The target is the DUF1579 domain-containing protein from Legionella.

Target sequence: MYKKTLTALFITSSLINPVFATKLFQKIITGQSTNKLIHLSNNKLATKQKNNFKSFTDFSGNWEGQCIENGETYDDTITIKNDKLSFTVDGEVFEFGALKTDANSNEKLTSFKHMSFEWDEDYSRILMSFSIAAYIHMQEFNEKFTVYGYGDGEIFLKNNRLIIRVKQQSSMDENYESECTYNKI

Starting nanobody, with both chains numbered sequentially from the first residue shown: QVQLVESGGGLVQAGGSLRLSCAASRRTGRIELMAWFRQAPGKEREFVAKILLKSGSTTYGDSVKGRFTISRDNAEYLVYLQMDSLKPEDTAVYYCAAVTIKIRFGVADAETYWGQGTQVTVSS

Predicted structure:
Amino acid sequence: MYKKTLTALFITSSLINPVFATKLFQKIITGQSTNKLIHLSNNKLATKQKNNFKSFTDFSGNWEGQCIENGETYDDTITIKNDKLSFTVDGEVFEFGALKTDANSNEKLTSFKHMSFEWDEDYSRILMSFSIAAYIHMQEFNEKFTVYGYGDGEIFLKNNRLIIRVKQQSSMDENYESECTYNKI
Amino acid sequence: QVQLVESGGGLVQAGGSLRLSCAASRRTGRIELMAWFRQAPGKEREFVAKILLKSGSTTYGDSVKGRFTISRDNAEYLVYLQMDSLKPEDTAVYYCAAVTIKIRFGVADAETYWGQGTQVTVSS
Repeated sequence: MYKKTLTALFITSSLINPVFATKLFQKIITGQSTNKLIHLSNNKLATKQKNNFKSFTDFSGNWEGQCIENGETYDDTITIKNDKLSFTVDGEVFEFGALKTDANSNEKLTSFKHMSFEWDEDYSRILMSFSIAAYIHMQEFNEKFTVYGYGDGEIFLKNNRLIIRVKQQSSMDENYESECTYNKI
Repeated sequence: QVQLVESGGGLVQAGGSLRLSCAASRRTGRIELMAWFRQAPGKEREFVAKILLKSGSTTYGDSVKGRFTISRDNAEYLVYLQMDSLKPEDTAVYYCAAVTIKIRFGVADAETYWGQGTQVTVSS
């Protein structure tokens, strides 16, 4: 049986020509899974009717900017559509208040991750939570690694720029922070 | 990005010794292991030695066991390959490799970085 090994979460490094244009949310949400996604919806959608008239921040647009991760800067673009109930990032749809689970497994990598998105109280920021557990087999070194992590983030506007902040802890003993700042194009 | 710089290669007589060094001069994540591979002309790349930086555990390829020793300096990202009792069949380009693992935004990312290689030539 042929195994999916290559492109989904395949992580390669070569001395020769690495070029990195890494989209923030693609790193969070992208994975090919051999299993069905587990989607746990809750009743938040049903109860939001009483707040129909409360305004919310519209992040919709095509955005271009830079991310800073551990002192390194890279360029990024992101496309967002949202209303009060849902949030679409680069074509992937999330419902506020729903837990999205993604699992991926091949000979090199087995991972399991959870993501959720919520409005803050004022509907001005999107709050993100995530966790991951991963088992990585580096065959060329005959080594296996188990890693796990969790973090949170926020998405908001400041001075008409889109800001995405993420904080993460992991079993690799690194606190990780990143901030992306985008202008609408 | 991790940049790896090898040094210490050269020409040596059979039975002699050389010490290779590999320094990681820039790091964007924790390096979990460093290793040496070698490649002779027309052959596939061959595992020589590795060291796990957290535990210090070492492993060697069968063809070099007992003759080669991998070690590290107190600086975690500098490793050495001491090569003793060299044979002409040890002639190759020797490559340093490093593996990083990080988790970013719910994505596990394992990357292998390679140095440019250093030539070792063992004459009879």

Every structure and every outcome here was computed by a model, and none has been tested at the bench.

The first round changed three residues in the binder's long third loop (CDR3): alanine 97 to leucine, isoleucine 103 to leucine and phenylalanine 105 to proline. Together they were predicted to be destabilizing for binding, so the starting design remained the running best. Phe105 had been wedged among the target's Leu24, Ile28, Val166 and Tyr176, with its backbone hydrogen-bonded to Gln168. Pro105 sat against a different set, including Phe117 and Met128, and the whole binder settled differently. Losing a large aromatic side chain probably hurt, though the three swaps can't be separated.

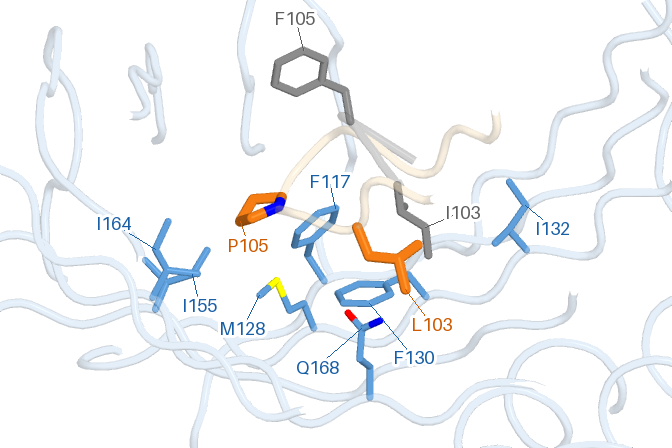
Isoleucine 103 to leucine and phenylalanine 105 to proline, with the old side chains in gray, the new ones in orange and target residues including Phe117, Met128, Ile132 and Gln168 in blue. Here and below, any dashes link polar atoms that lie close in one sampled model; the text follows the consensus of the predictions, so the two can differ.

The second round, also in CDR3, combined isoleucine 103 to asparagine, glutamate 111 to aspartate and threonine 112 to alanine. Following these swaps, predicted binding was essentially unaltered, and nothing was carried forward. Ile103 had packed against the target's Ile132, Val147 and Tyr148; Asn103 kept only a backbone hydrogen bond, now to Tyr176. Ala112 still touched Phe141, as Thr112 had. Elsewhere, the binder's Lys54 and Arg104 formed salt bridges with the target's Asp173 and Asp76, and those new charge pairs may have offset the lost greasy contacts.

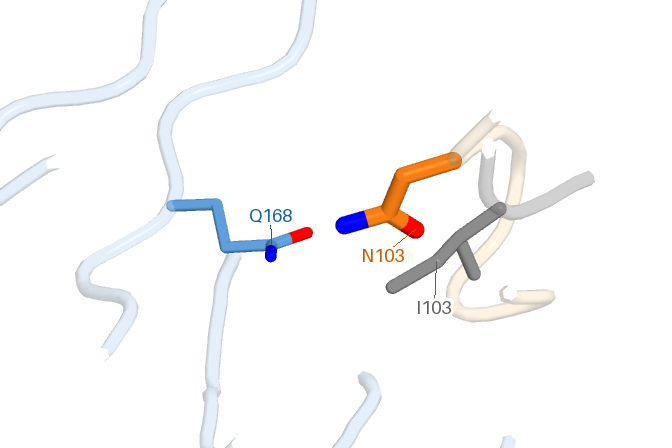
Isoleucine 103 to asparagine, shown with the target's Gln168.

Next came arginine 30 to tyrosine and glutamate 32 to threonine in the first loop (CDR1), with lysine 50 to glycine in the second (CDR2). When we introduced this trio, what we saw was much looser predicted binding, and the running best stood. Arg30 had hydrogen-bonded to the backbone of Met172, Glu32 had rested against Phe145 and Met172, and Lys50 had paired with the oppositely charged Glu143. The model could not place the variant reliably, so its new contacts can't be read. Glycine has no side chain to replace lysine's contacts, which is one likely part of the loss.

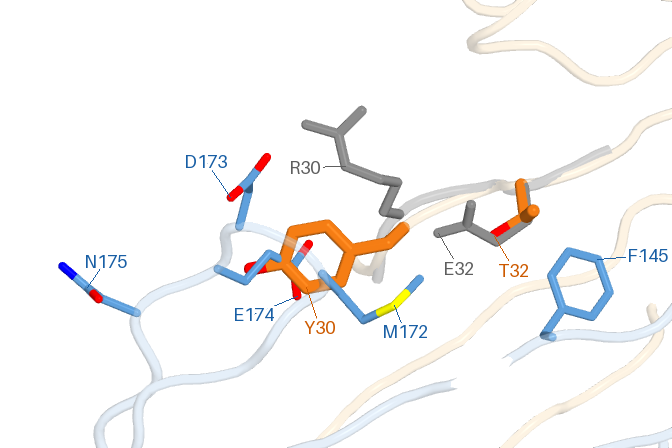
Arginine 30 to tyrosine and glutamate 32 to threonine, near the target's Phe145, Met172 and Asp173.

The following round swapped arginine 27 to asparagine in CDR1, and isoleucine 103 to phenylalanine and threonine 112 to asparagine in CDR3. On the binder, that left predicted binding about flat versus the running best, which was kept. Position 27 had no steady contact before or after. Phe103 held on to Ile132, Val147 and Tyr148 and added Gly149, Gln168 and Ser170, while Asn112 added Met138 to Phe141. Against that, Phe105 lost its contacts with Glu69 and Ser178, so the larger ring at 103 may have gained in one place what was lost in another.

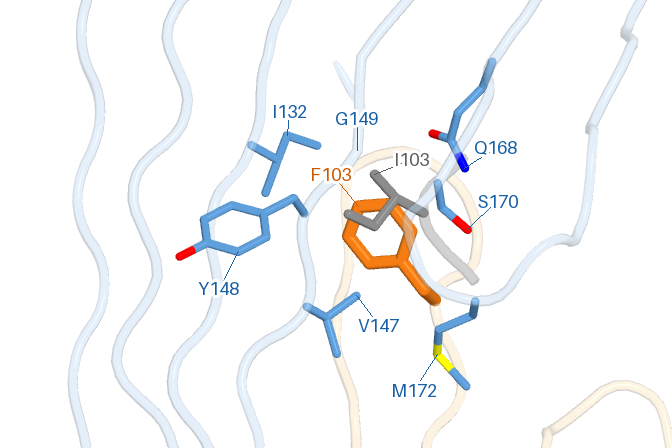
Isoleucine 103 to phenylalanine, beside the target's Ile132, Val147, Tyr148 and Gln168.

Now, when it came to arginine 30 to threonine, isoleucine 103 to phenylalanine and aspartate 109 to threonine, predicted binding stayed about where it was. The starting design was still the one to beat. Thr30 traded Arg30's hydrogen bond to the Met172 backbone for one to Asp173. Phe103 again packed against Ile132 and Val147, and its backbone bonded to both Gln168 and Asp173. Asp109, at the far end of CDR3, had made almost no contact, and Thr109 made none that lasted. With one polar contact replacing another at position 30, a level result seems reasonable.

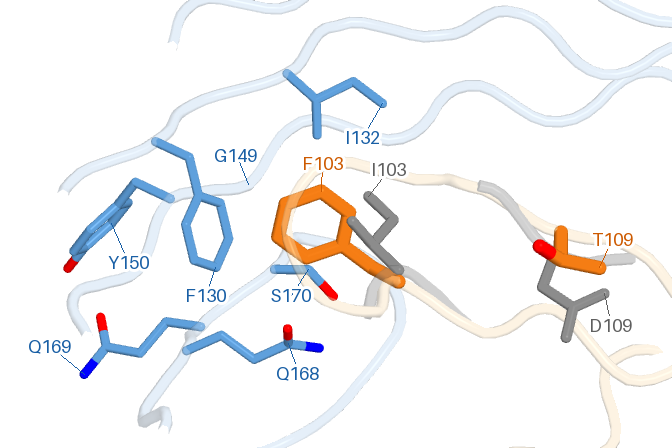
Isoleucine 103 to phenylalanine and aspartate 109 to threonine, near the target's Ile132, Gly149 and Gln168.

Then leucine 33 to phenylalanine in CDR1 was paired with phenylalanine 105 to methionine in CDR3. This variant was predicted to underperform the running best, and it was dropped. Phe33 kept Leu33's contacts with Phe141, Glu143 and Phe145 and gained Met138. Met105 kept the backbone hydrogen bond to Gln168, but of Phe105's many side-chain contacts only Val166 remained. The likely reason is that methionine's slimmer chain fills less of that pocket than an aromatic ring.

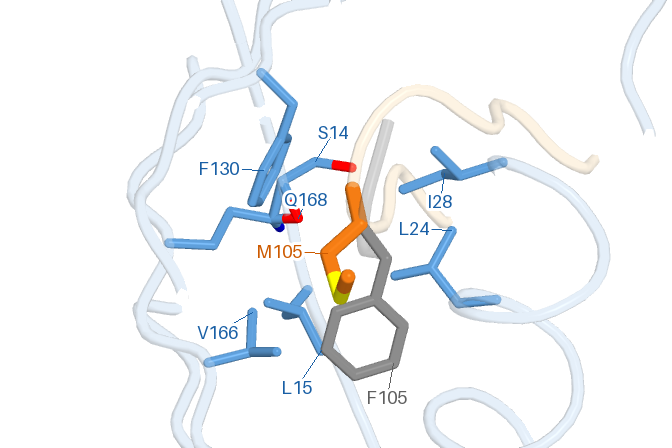
Phenylalanine 105 to methionine, among the target's Leu24, Ile28, Val166 and Gln168.

Leucine 52 to isoleucine in CDR2 and alanine 97 to phenylalanine at the start of CDR3 followed. As a pair they were predicted to be destabilizing for binding, so neither was kept. Leu52 had touched Glu143; Ile52 instead met Phe145 and Met172. Phe97 kept Ala97's contact with Phe141 and added Met138. The binder also took up a different position on the target. More greasy contact at both sites did not help, and the contacts themselves don't say why.

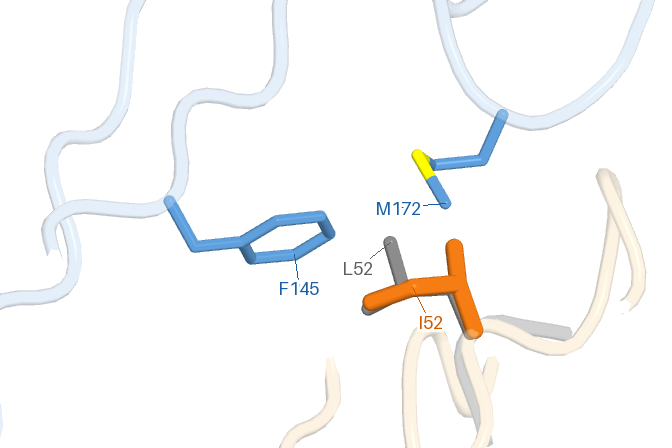
Leucine 52 to isoleucine, with the target's Phe145 and Met172.

Another round joined arginine 30 to isoleucine in CDR1 with isoleucine 103 to leucine and alanine 108 to valine in CDR3. Following these swaps, predicted binding was enhanced, and all three were carried into a new running best. Ile30 gave up the hydrogen bond to Met172's backbone and lay against Asp173. Leu103 kept Ile132, Val147 and the backbone bond to Gln168, losing Tyr148 but adding Gly149. Ala108 had only grazed its neighbors, whereas Val108 packed against Leu109 and Ile136. Valine's extra nonpolar bulk probably suits that greasy strand surface, though no swap was tested alone.

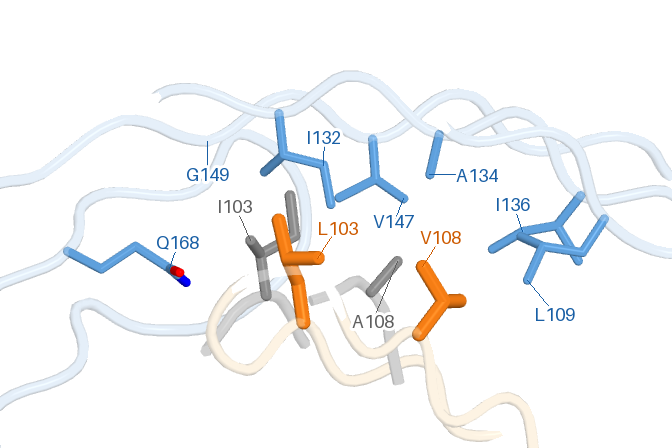
Isoleucine 103 to leucine and alanine 108 to valine, facing the target's Leu109, Ile132, Ile136 and Val147.

On that new design, isoleucine 101 to aspartate and leucine 103 to glutamate were tried in the middle of CDR3. When we introduced them, what we saw was far looser predicted binding, and the running best held. Ile101 had sat against Ile136, Phe145 and Met172, and Leu103 against Ile132 and Val147. The model could no longer place the binder with any assurance. Putting two negative charges among mostly nonpolar neighbors is the probable cause.

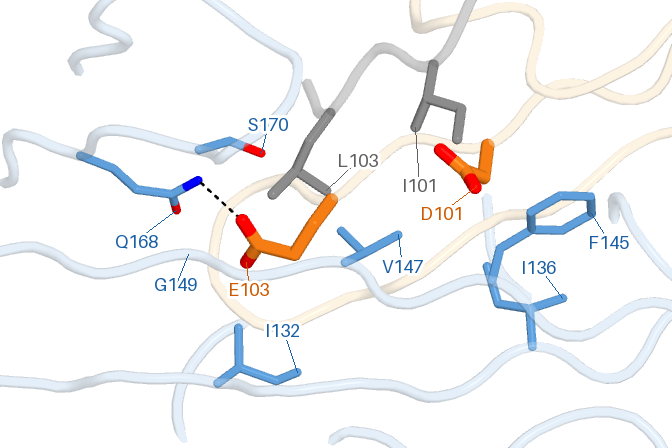
Isoleucine 101 to aspartate and leucine 103 to glutamate, near the target's Ile132, Ile136, Phe145 and Val147.

Alanine 35 to valine, at the edge of CDR1, was next tested with valine 99 to methionine in CDR3. On the binder, this put predicted binding down versus the running best, which went unchanged. Val35 still touched Phe141, as Ala35 had. Met99 kept Met138 but exchanged Phe141 for Phe145, while the neighboring Ala97 lost its own contact with Phe141. The added bulk may have disturbed the close fit around that phenylalanine.

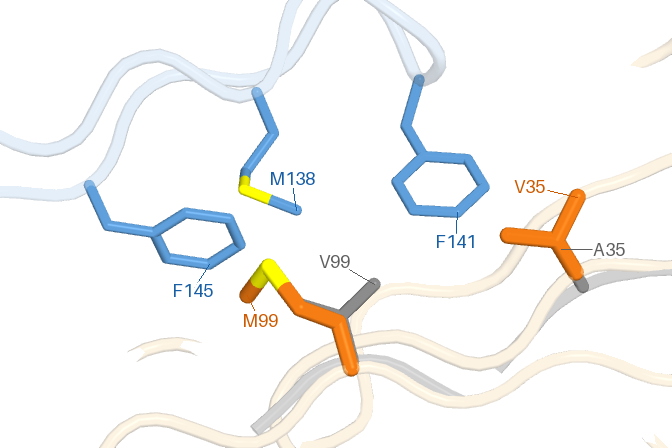
Alanine 35 to valine and valine 99 to methionine, around the target's Met138, Phe141 and Phe145.

The round after that changed charge at three places: leucine 33 to aspartate in CDR1, lysine 50 to glutamate in CDR2 and glycine 106 to lysine in CDR3. Now, when it came to this set, predicted binding got better, and all three joined the running best. Asp33 kept Phe141 and Phe145 but lost Glu143. Glu50 gave up Lys50's salt bridge with Glu143, and its side chain hydrogen-bonded to the backbone of Asn142 and Glu143 instead. Gly106 had barely met the target; Lys106 formed a salt bridge with Asp76. That pairing of opposite charges is the easiest gain to understand, but the trio can't be divided.

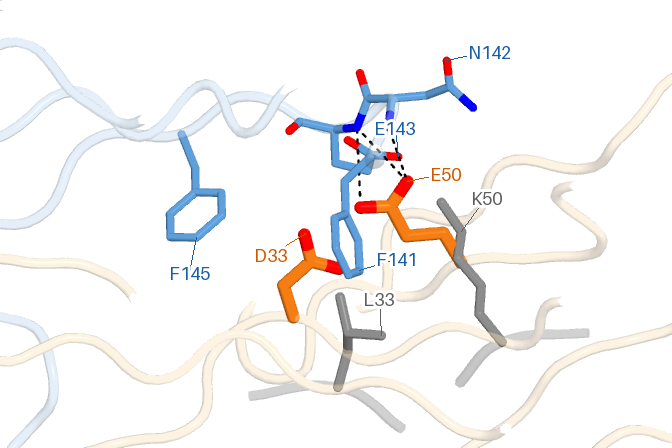
Leucine 33 to aspartate and lysine 50 to glutamate, near the target's Phe141, Asn142, Glu143 and Phe145.

From there, CDR3 received phenylalanine 105 to tyrosine, lysine 106 to tryptophan and valine 108 to glutamine. The variant was predicted to underperform the running best by a wide margin, and it was set aside. By this stage Phe105 packed against Lys113, Met115, Met128 and Phe130, Lys106 paired with Asp76, and Val108 lay against Leu109 and Ile132. No dependable placement emerged for the variant. Tryptophan has no charge to pair with Asp76, which may account for some of the damage.

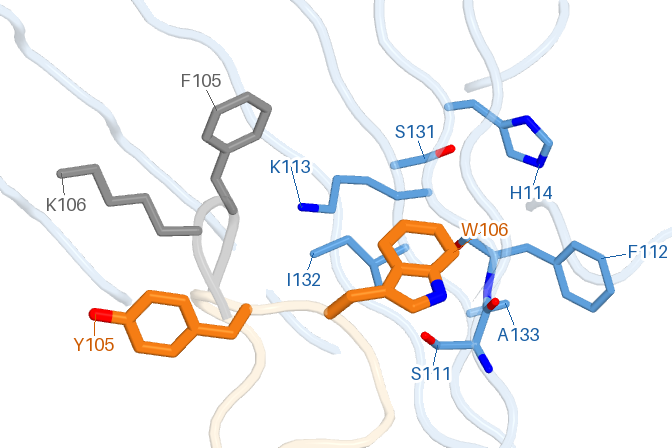
Phenylalanine 105 to tyrosine and lysine 106 to tryptophan, near the target's Lys113, Ile132 and Ala133.

Isoleucine 30 to arginine and glutamate 50 to lysine then put back two of the starting residues. Together they were predicted to be strongly destabilizing for binding, so the running best kept Ile30 and Glu50. Ile30 had packed against Met172 and Glu174, which Arg30 only grazed. Lys50 regained its salt bridge with Glu143, yet the binder's Leu52 lost its hold on Glu143 and Phe145, and Ser57 lost a hydrogen bond to Glu143. Asp33 now also sat close to Glu143, and repulsion between those two negative charges may have contributed.

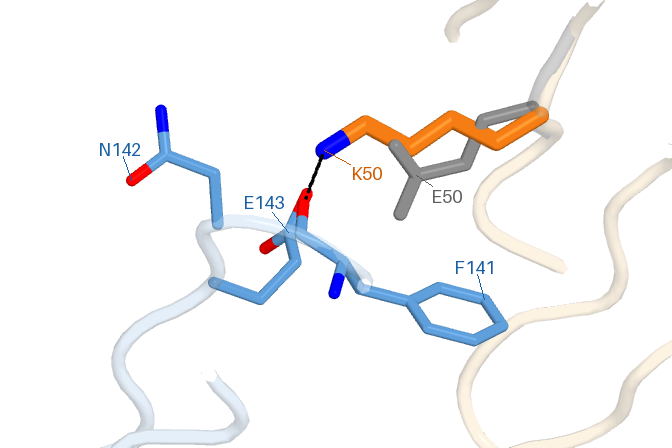
Glutamate 50 to lysine, beside the target's Phe141, Asn142 and Glu143.

Valine 108 to lysine and alanine 110 to threonine came next, both late in CDR3. Following them, predicted binding was greatly reduced, and neither was carried on. Val108 had packed against Leu109 and Ile132, and Ala110's backbone had hydrogen-bonded to the target's Lys108. The model gave no trustworthy position for the variant. A positive charge is a poor match for Val108's nonpolar neighbors, a plausible reason for the drop.

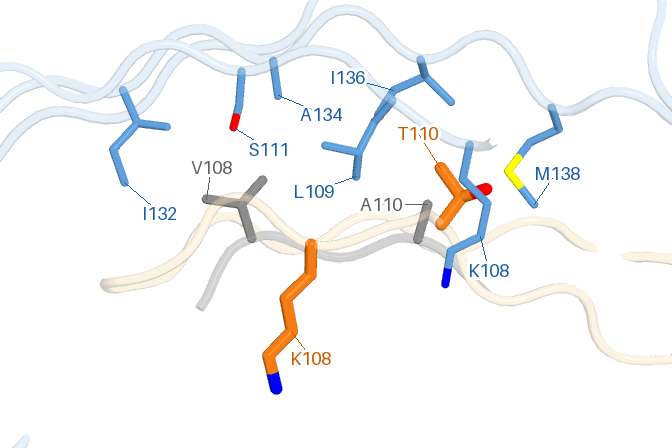
Valine 108 to lysine and alanine 110 to threonine, near the target's Lys108, Leu109 and Ile132.

Isoleucine 30 to threonine was then combined with lysine 106 to glycine. When we introduced the pair, what we saw was much looser predicted binding, and the running best survived. Thr30 made no steady contact in place of Ile30's packing against Met172 and Glu174. Gly106 lost the salt bridge with Asp76, leaving a backbone hydrogen bond to Gln168. The binder's Arg45 did find a new salt bridge with Glu140, but losing the positive charge opposite Asp76 probably weighed more.

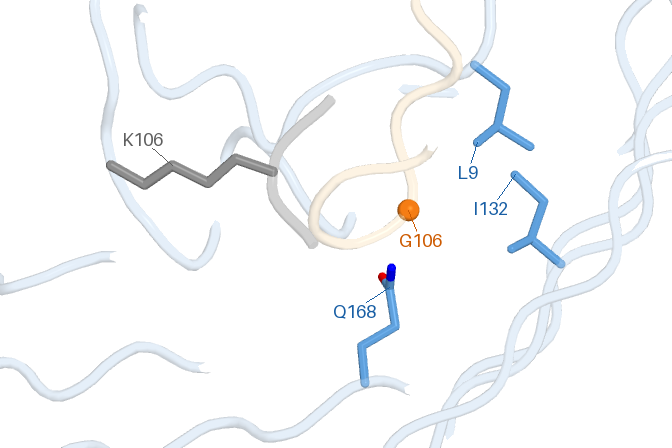
Lysine 106 to glycine, with the target's Leu9, Ile132 and Gln168.

Two CDR2 changes followed: leucine 52 to isoleucine and lysine 54 to glutamate. On the binder, they put predicted binding up versus the running best, and both were adopted. Ile52 kept Leu52's contacts with Glu143 and Phe145. Glu54 gave up Lys54's salt bridge with Asp173 and rested against Met172. Further off, Arg104 reached Tyr74 and Lys106's side chain hydrogen-bonded to the backbone of Thr77. The contacts at 52 and 54 don't explain the gain by themselves; those distant ones may have helped.

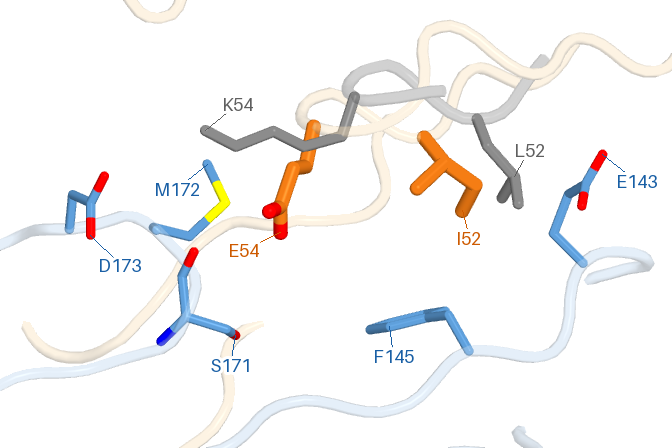
Leucine 52 to isoleucine and lysine 54 to glutamate, near the target's Glu143, Phe145, Met172 and Asp173.

With that design as the base, glutamate 54 to asparagine in CDR2 was paired with aspartate 109 to tryptophan in CDR3. Now, when it came to these two, predicted binding got far worse, and the running best was untouched. Glu54 had lain against Met172, and Asp109 had formed a salt bridge with the target's Lys108. The variant could not be placed convincingly. Uncharged tryptophan cannot keep that salt bridge, which likely mattered.

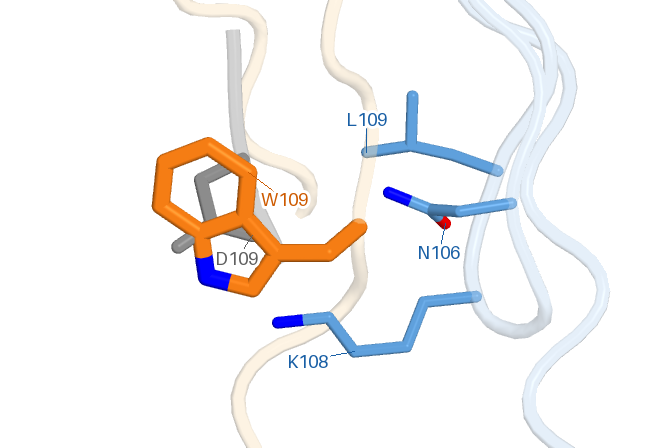
Aspartate 109 to tryptophan, near the target's Asn106, Lys108 and Leu109.

Arginine 26 to valine, just ahead of CDR1, was tried with leucine 103 to valine in CDR3. This variant was predicted to underperform the running best, so Arg26 and Leu103 stayed. Arg26 had scarcely met Glu72, and Val26 made no steady contact. Val103 kept Ile132, Val147 and the backbone bond to Gln168 but lost Tyr148, while Lys106 lost its bond to Thr77's backbone. Valine's shorter side chain probably fills the site less well.

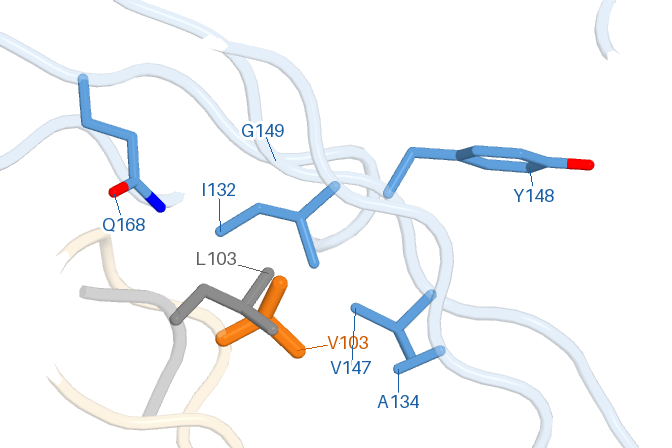
Leucine 103 to valine, among the target's Ile132, Val147, Tyr148 and Gln168.

That leaves the design with isoleucine 52 and glutamate 54 as the overall best, predicted to bind far better than the starting nanobody. It carries eight changes: Ile30, Asp33, Glu50, Ile52, Glu54, Leu103, Lys106 and Val108.

Final nanobody: QVQLVESGGGLVQAGGSLRLSCAASRRTGIIEDMAWFRQAPGKEREFVAEIILESGSTTYGDSVKGRFTISRDNAEYLVYLQMDSLKPEDTAVYYCAAVTIKLRFKVVDAETYWGQGTQVTVSS

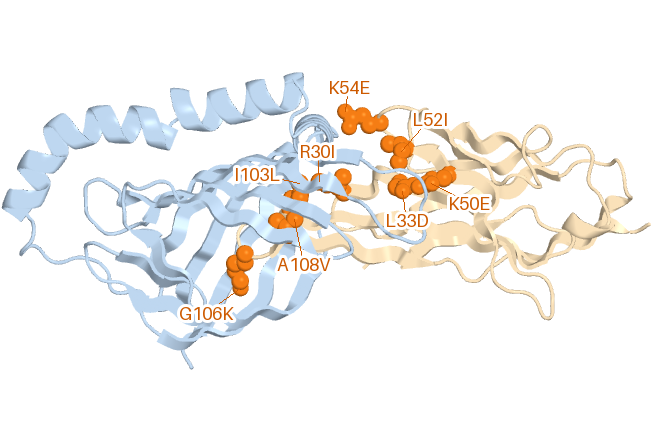
The whole final complex, with the target in pale blue, the binder in pale orange and the side chains that differ from the start as orange spheres.

What does this target want from a binder? The predictions favor a greasy CDR3 core flanked by well-placed charges. At 101, isoleucine suits Ile136, Phe145 and Val147. At 103, leucine was part of the best design; isoleucine, phenylalanine and even asparagine held up in the earlier background, valine looked weaker, and glutamate came with a collapse. Position 105 favors phenylalanine, since every round that replaced it did worse, always alongside other swaps. Position 108 favors valine over glutamine or lysine.

Charge pays where it has a partner. Lysine at 106 faces Asp76 and Asp90, and aspartate at 109 faces Lys108. At 50, glutamate can hydrogen-bond to the backbone of Asn142 and Glu143, and both glycine and a return to lysine came with large predicted losses. Isoleucine at 30 also looks worth keeping, although threonine was tolerated there early on. The cases for Asp33, Ile52 and Glu54 are thinner, because each arrived with partners.

Around Phe141, the predictions favor keeping 35, 97 and 99 as they were, since rounds that enlarged them did worse. Above all, avoid unpaired charge in the greasy center, and avoid stripping out the charges that already have partners.